# Designing a minibinder against cytochrome c

Target, cytochrome c from Acidobacteriota: MTNRRLGALAALLSLAPLPLLAAEPSRSETWMTYCAVCHGDDGKAQTEKGKEKGARDLTNRKWQDSVDDPRLLKSITKGRDKMPAFGKKLTAEEIQALVEEVRAIGGKKGS

Starting binder: SPEEVARELIRLAEEKGVTSVEKLHELTFDYMEENGEGWSKEDFKSLRETSKILREKILAANQ

This is the structural model for those sequences.
Amino acid sequence: MTNRRLGALAALLSLAPLPLLAAEPSRSETWMTYCAVCHGDDGKAQTEKGKEKGARDLTNRKWQDSVDDPRLLKSITKGRDKMPAFGKKLTAEEIQALVEEVRAIGGKKGS
Amino acid sequence: SPEEVARELIRLAEEKGVTSVEKLHELTFDYMEENGEGWSKEDFKSLRETSKILREKILAANQ
Repeated sequence: MTNRRLGALAALLSLAPLPLLAAEPSRSETWMTYCAVCHGDDGKAQTEKGKEKGARDLTNRKWQDSVDDPRLLKSITKGRDKMPAFGKKLTAEEIQALVEEVRAIGGKKGS
Repeated sequence: SPEEVARELIRLAEEKGVTSVEKLHELTFDYMEENGEGWSKEDFKSLRETSKILREKILAANQ
């Protein structure tokens, strides 16, 4: 008796869980490529490059409350201080998504 | 060109022996700053896609 079905079921289940998509911290590929080097995966700006560039700790609640979304959008698009401009590097949709990621890092309630 | 961006980032990662995600992100950013003047959006997309592939390889090698 050949019992082929048991082996196939185990193999299929093993393949499906390998991507840890549900465990990721919700950081976009854009964040990982352009922002994390200075702001970190967590937004705390504790990286060597972030300290060198004076990058902002994005988790600071007082700062999060002091800046509105249009100002965040402008800072990402046109740059600010040692932060480079991304308006020619990213689409408008990608920059808007980054604004949302900055707010998620700060733990802001949906507003 | 997008092809040149991809080829150079890979070459630099190999040359420098990059084995951590943090060092990959530093390399990617520094390469962009040093060479990104005049790049098209397609060049920046190539940088992002190539950095993603390298990151996935680093993570797989470290598991």

All structures and binding outcomes here come from computation, not measurement.

## The two contact helices

Trial 1. If the baseline, at this point the starting binder, acquires F44H, which way does binding move?

Prediction: Upward, most likely. In binder helix 3, F44 rests against target K89 and hydrogen-bonds through its backbone to target Y34. Histidine keeps both contacts, and its smaller, polar ring also lies against Y34 and hydrogen-bonds to it, which probably explains the gain. F44H joins the baseline.

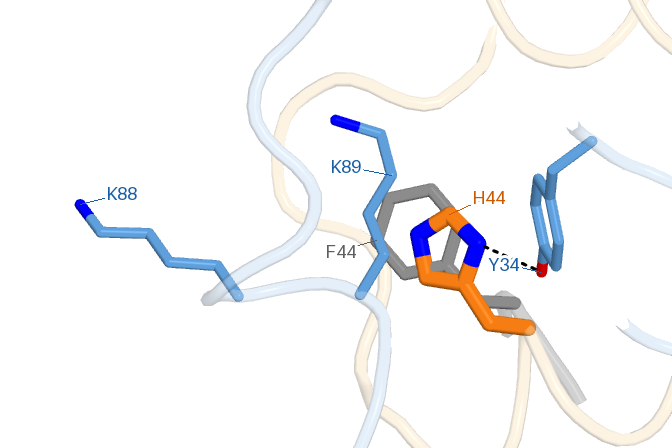
F44H beside target Y34, K88 and K89, with the old side chain gray, the new one orange and target residues blue. In every panel, a dashed line is a polar contact in that particular model; the text follows the consensus of the predictions, so the two can differ.

Trial 2. A quick check on E22R+L47M: gain, loss or wash?

Prediction: Loss. In binder helix 2, E22 meets target T47 and hydrogen-bonds to the backbone of target E48, whereas arginine finds no lasting partner. In helix 3, methionine keeps the leucine's contact with target Y34 but not with T33. Either substitution could be responsible, and neither is kept.

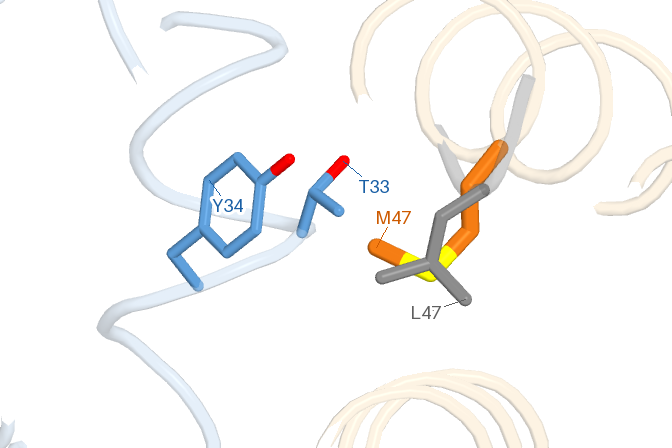
L47M with target T33 and Y34.

Trial 3. Can I make E22R+R55V without losing binding?

Prediction: No, binding likely drops. Arginine at binder position 22 only grazes target T47. In helix 3, R55 forms a salt bridge with target E29 and lies against target M32, and the short, uncharged valine does neither. The cost cannot be divided between the substitutions, and the baseline stands.

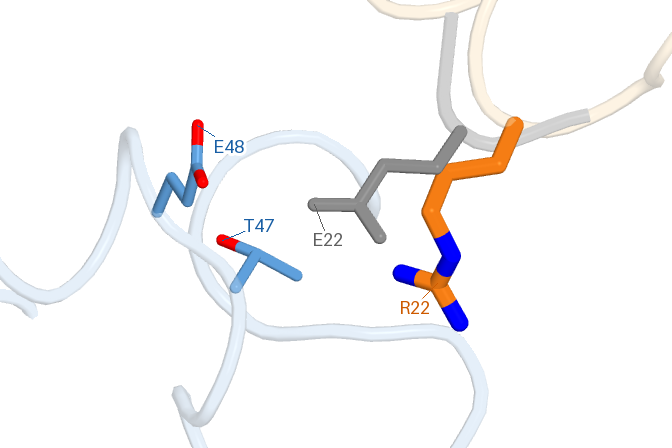
E22R with target T47 and E48.

Trial 4. Is there any binding benefit from H25Q+M32I?

Prediction: Yes, a benefit is expected. Both sites lie in binder helix 2. Glutamine preserves the hydrogen bond to the backbone of target M32 and the contact with target V37, though it no longer nestles against that methionine. Binder I32 stays on target Y34 but leaves K89, while binder F29 trades target P84 for K53. These shifts do not clearly explain the gain, and the pair enters the baseline together.

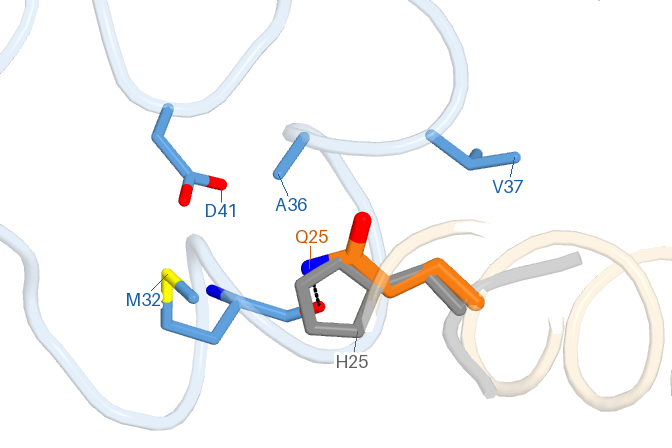
H25Q with target M32, A36, V37 and D41.

Trial 5. Suppose the baseline takes on E33K: where does binding go?

Prediction: Probably nowhere. Binder E33, in helix 2, only brushes target K53. Lysine puts a like charge nearby, but two flexible side chains at the edge of an interface can presumably avoid each other. The substitution is not adopted.

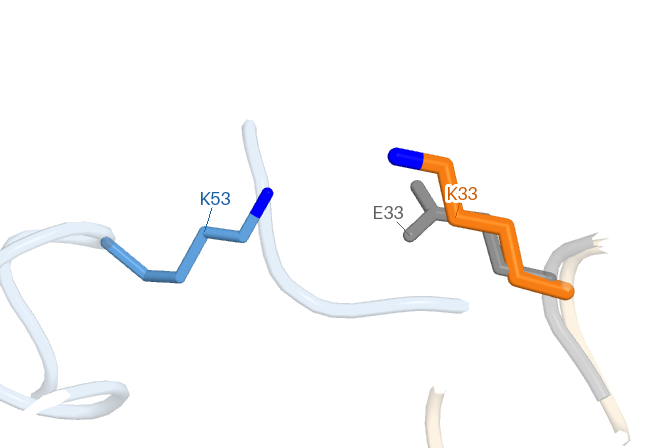
E33K with target K53.

Trial 6. Is S51E+K52D a gain, a loss or a wash?

Prediction: A large loss. In binder helix 3, glutamate at 51 gains a hydrogen bond to target T33, which serine hardly reaches. However, aspartate at 52 gives up the lysine's contact with target E29, and binder R55 loses its salt bridge to that residue. Adding acids near a target glutamate plausibly causes repulsion. Both substitutions are discarded.

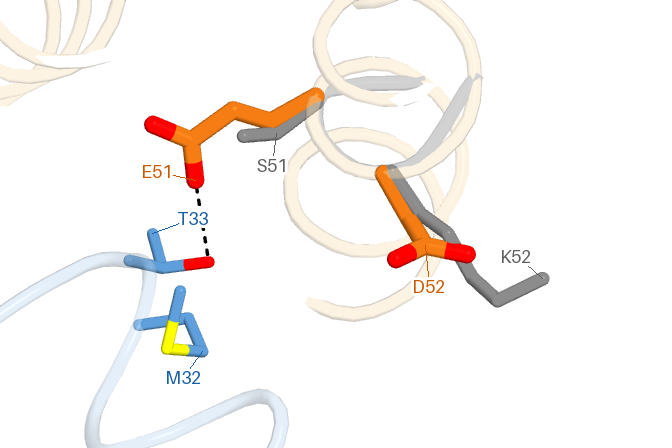
S51E+K52D with target M32 and T33, the old binder laid onto the new pose.

## Around target Y34 and V37

Trial 7. Is Q25I+H44V safe for binding?

Prediction: No, binding probably falls. Isoleucine at binder position 25 touches target M32, A36 and V37, but its nonpolar side chain cannot make the glutamine's hydrogen bond. Valine at 44 scarcely reaches target Y34, losing the histidine's hydrogen bonds and its contact with target K89. Lost polar pairing at either site could be the cause. The baseline is unchanged.

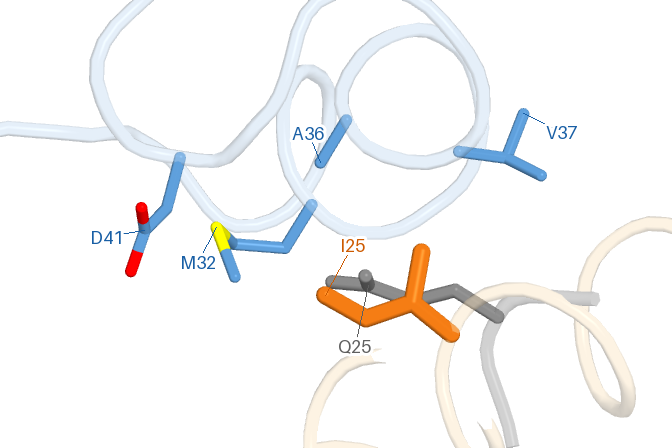
Q25I with target M32, A36, V37 and D41.

Trial 8. Does binding benefit from E22R+H44F?

Prediction: No, the pair is a liability. Binder E22 only skims target T47 and E48 in this baseline, and arginine settles on neither. Phenylalanine at 44 retains the backbone hydrogen bond to target Y34 but loses the side-chain bond and the close fit against that tyrosine. This looks like the larger change, although the trial cannot separate them. Neither is kept.

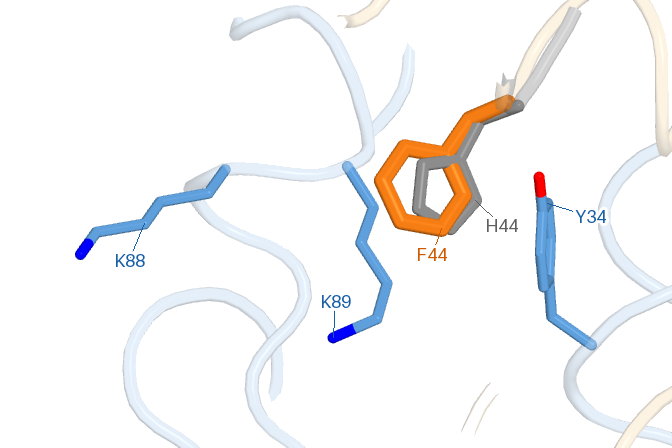
H44F with target Y34, K88 and K89.

Trial 9. If the baseline acquires H44Y, in which direction does binding move?

Prediction: Downward, most likely. Tyrosine at binder position 44 still lies against target Y34 and K89 and keeps the backbone hydrogen bond. Its hydroxyl, farther out than the histidine's ring nitrogens, does not replace the side-chain bond to Y34. The placement of the polar group seems to matter, and H44 stays.

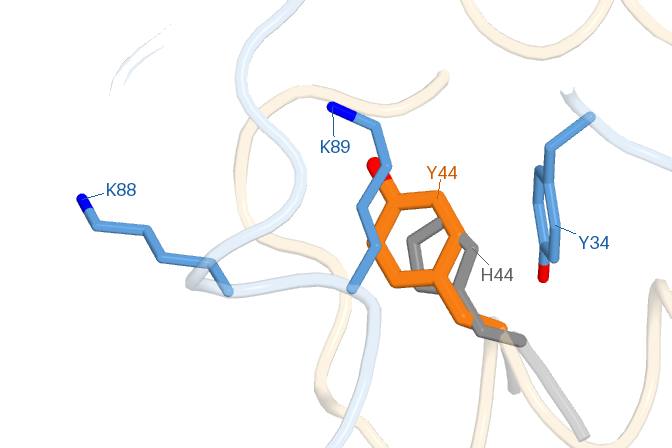
H44Y with target Y34, K88 and K89.

Trial 10. How does R48H+S51N come out: gain, loss or wash?

Prediction: A large loss. In binder helix 3, R48 lies along target T33 and Y34 and forms a salt bridge with target E94. The shorter histidine meets only target E29, while asparagine at 51 settles against T33. Binder Q25 and H44 also lose their side-chain hydrogen bonds, suggesting a disturbance across both helices. The pair is dropped.

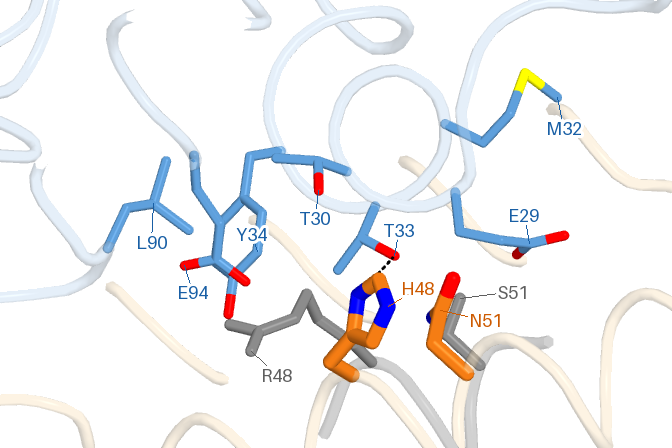
R48H+S51N with target residues including E29, T33, Y34 and E94.

Trial 11. Can I introduce F29Y+R55Y without giving up binding?

Prediction: No, binding likely weakens. Tyrosine at position 29, in binder helix 2, keeps target V37 and K49 but loses K53. Tyrosine at 55 still touches target M32 but cannot form the salt bridge with target E29. Binder Q25 also loses its hydrogen bond to the target backbone. The baseline stands.

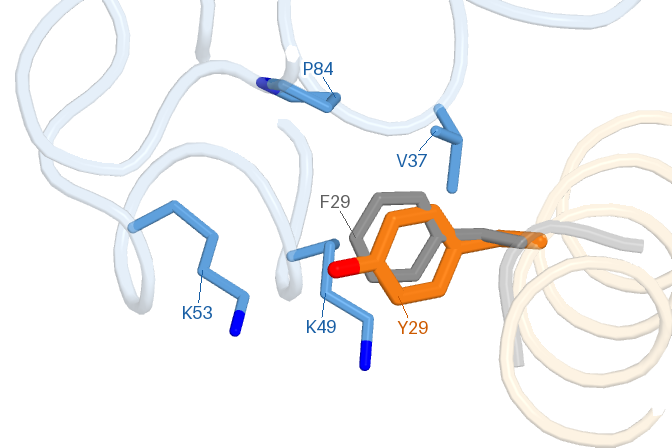
F29Y with target V37, K49, K53 and P84.

Trial 12. Any binding benefit from F29Y alone?

Prediction: No benefit, no harm. Like phenylalanine, tyrosine rests against target V37, K49 and K53, which points to R55Y, or the combination, as the problem in trial 11. The salt bridge from binder R55 to target E29 disappears here too, so its absence need not always be costly. The baseline keeps F29.

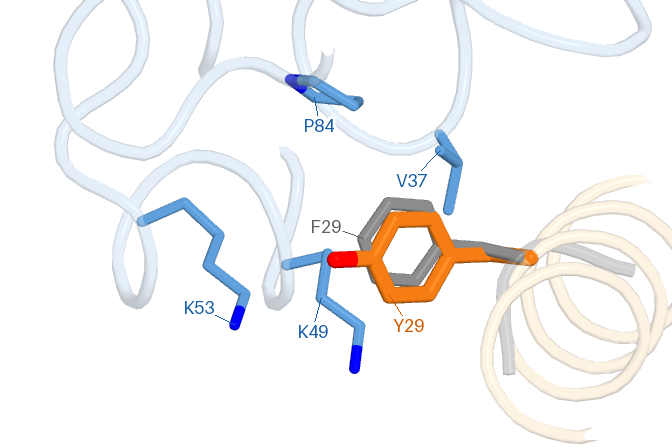
F29Y alone, with target V37, K49, K53 and P84.

Trial 13. Suppose the baseline takes on only H44F: which way does binding go?

Prediction: Probably downward. Restoring the binder's original phenylalanine removes the side-chain hydrogen bond and the snug contact with target Y34, and binder L47 slips off target T33. This mirrors trial 1 and suggests that H44F could by itself account for trial 8. Histidine stays.

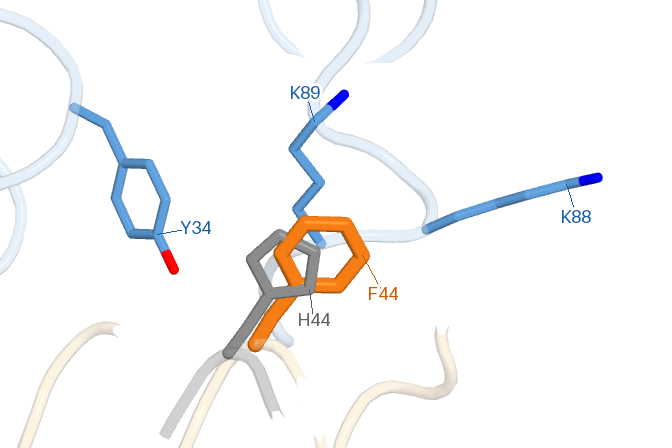
H44F alone, with target Y34, K88 and K89.

Trial 14. A quick check on F29M+H44F: gain, loss or wash?

Prediction: A large loss. Binder position 44 again gives up its side-chain bond to target Y34. Methionine at 29 keeps target V37 and reaches Y34, but leaves K49 and K53. The drop exceeds that of H44F alone, so the flat ring at 29, a good surface for lysine's hydrocarbon stem, probably contributes. Neither substitution is adopted.

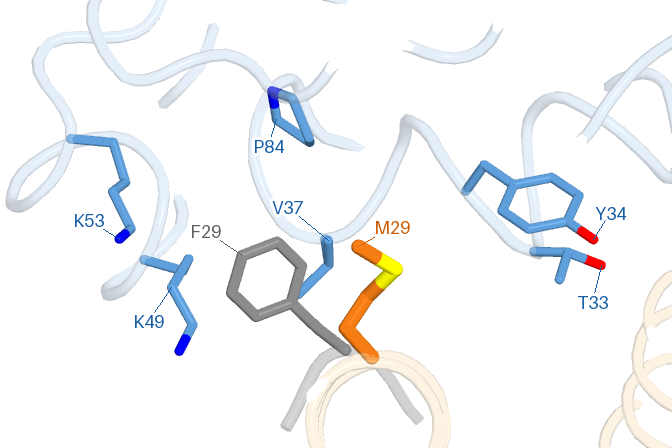
F29M with target residues including Y34, V37, K49 and K53.

## Binder helix 3 and the loop before it

Trial 15. Can I make R48M without worrying about binding?

Prediction: Yes, binding should improve. Methionine at binder position 48 gives up the salt bridge with target E94, but keeps target T33 and Y34 and adds T30. A flexible, nonpolar chain may suit the threonine methyl groups and tyrosine ring better than arginine, whose charge is costly to remove from water. R48M joins the baseline.

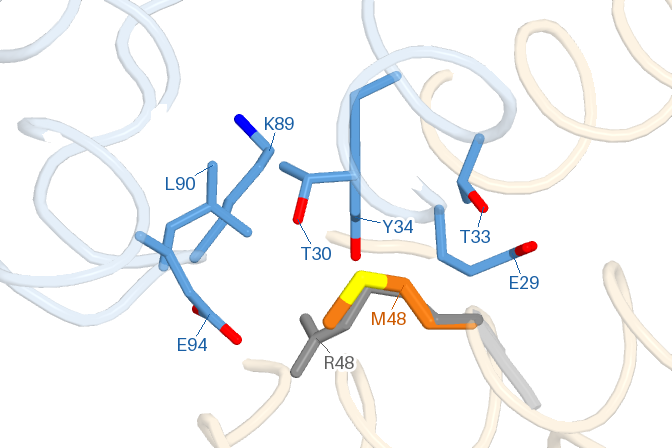
R48M with target residues including T30, T33, Y34 and E94.

Trial 16. Does M48L bring any binding benefit?

Prediction: None, it is a liability. Leucine holds target T33 and Y34 but misses T30. Binder H44 also fits less closely against Y34, and binder K41 leaves target L90. Nonpolar character alone seems insufficient here, and methionine's longer, unbranched shape probably matters. M48 stays.

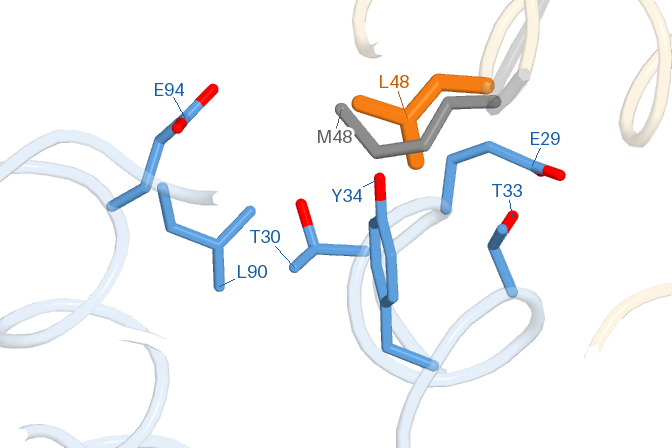
M48L with target residues including T30, T33, Y34 and L90.

Trial 17. If the baseline acquires E37D, where does binding move?

Prediction: Most likely it stays flat. Position 37 lies in a binder loop, where neither acid makes lasting contact with the target. Shortening the side chain while keeping its charge presumably leaves the interface alone. The baseline keeps E37.

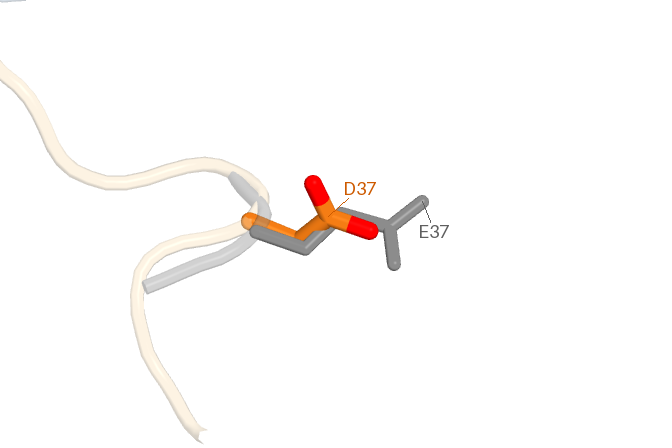
E37D, with no target residue close enough to be drawn.

Trial 18. Is K52Y a gain, a loss or a wash?

Prediction: A large loss. Tyrosine at binder position 52 stays against target E29 and adds target M32, but binder R55 loses its salt bridge and binder H44 its close fit with target Y34. As in trial 6, removing a positive charge beside E29 may be the problem, and the bulky ring could also disturb its neighbours. K52 stays.

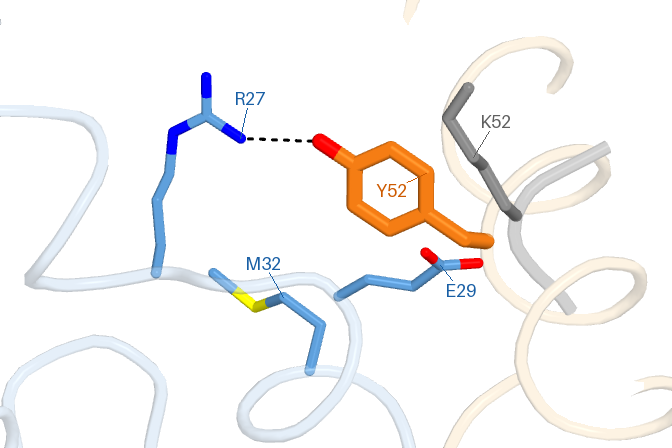
K52Y with target R27, E29 and M32.

## The whole interface

The best design carries H25Q+M32I+F44H+R48M. It is predicted to bind far better than the starting binder, and its interface is modelled with confidence.

Final binder: SPEEVARELIRLAEEKGVTSVEKLQELTFDYIEENGEGWSKEDHKSLMETSKILREKILAANQ

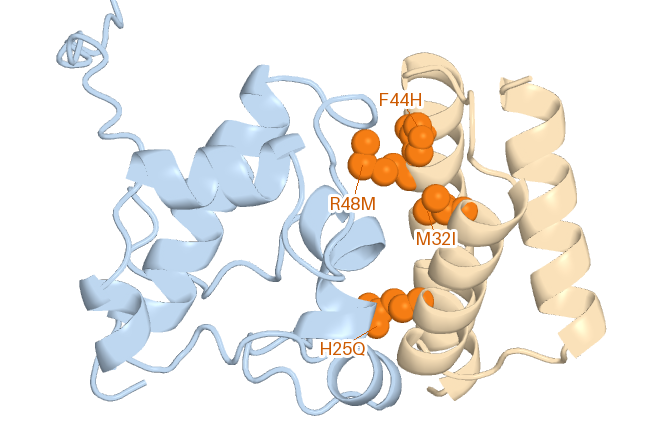
The final complex, with the target pale blue, the binder pale orange and side chains that differ from the start as orange spheres.

What does this target want from a binder?

On binder helix 3, the predictions favor histidine at 44, hydrogen-bonded to target Y34, and a long, flexible, nonpolar methionine at 48 across target T30, T33 and Y34. They also favor keeping positive side chains at 52 and, less certainly, 55, facing target E29.

On helix 2, they favor an aromatic ring at 29, either phenylalanine or tyrosine, against target V37, K49 and K53. A hydrogen-bonding glutamine at 25 and a nonpolar isoleucine at 32 are supported only as a pair. Binder D30, K41 and L47 complete the modelled interface, but none is tested alone.

The predictions argue against phenylalanine or tyrosine at binder position 44, leucine at 48, tyrosine at 52, and acids at 51 and 52 together. Arginine at 22 appears only in losing combinations, so it merits caution although its own effect is unknown.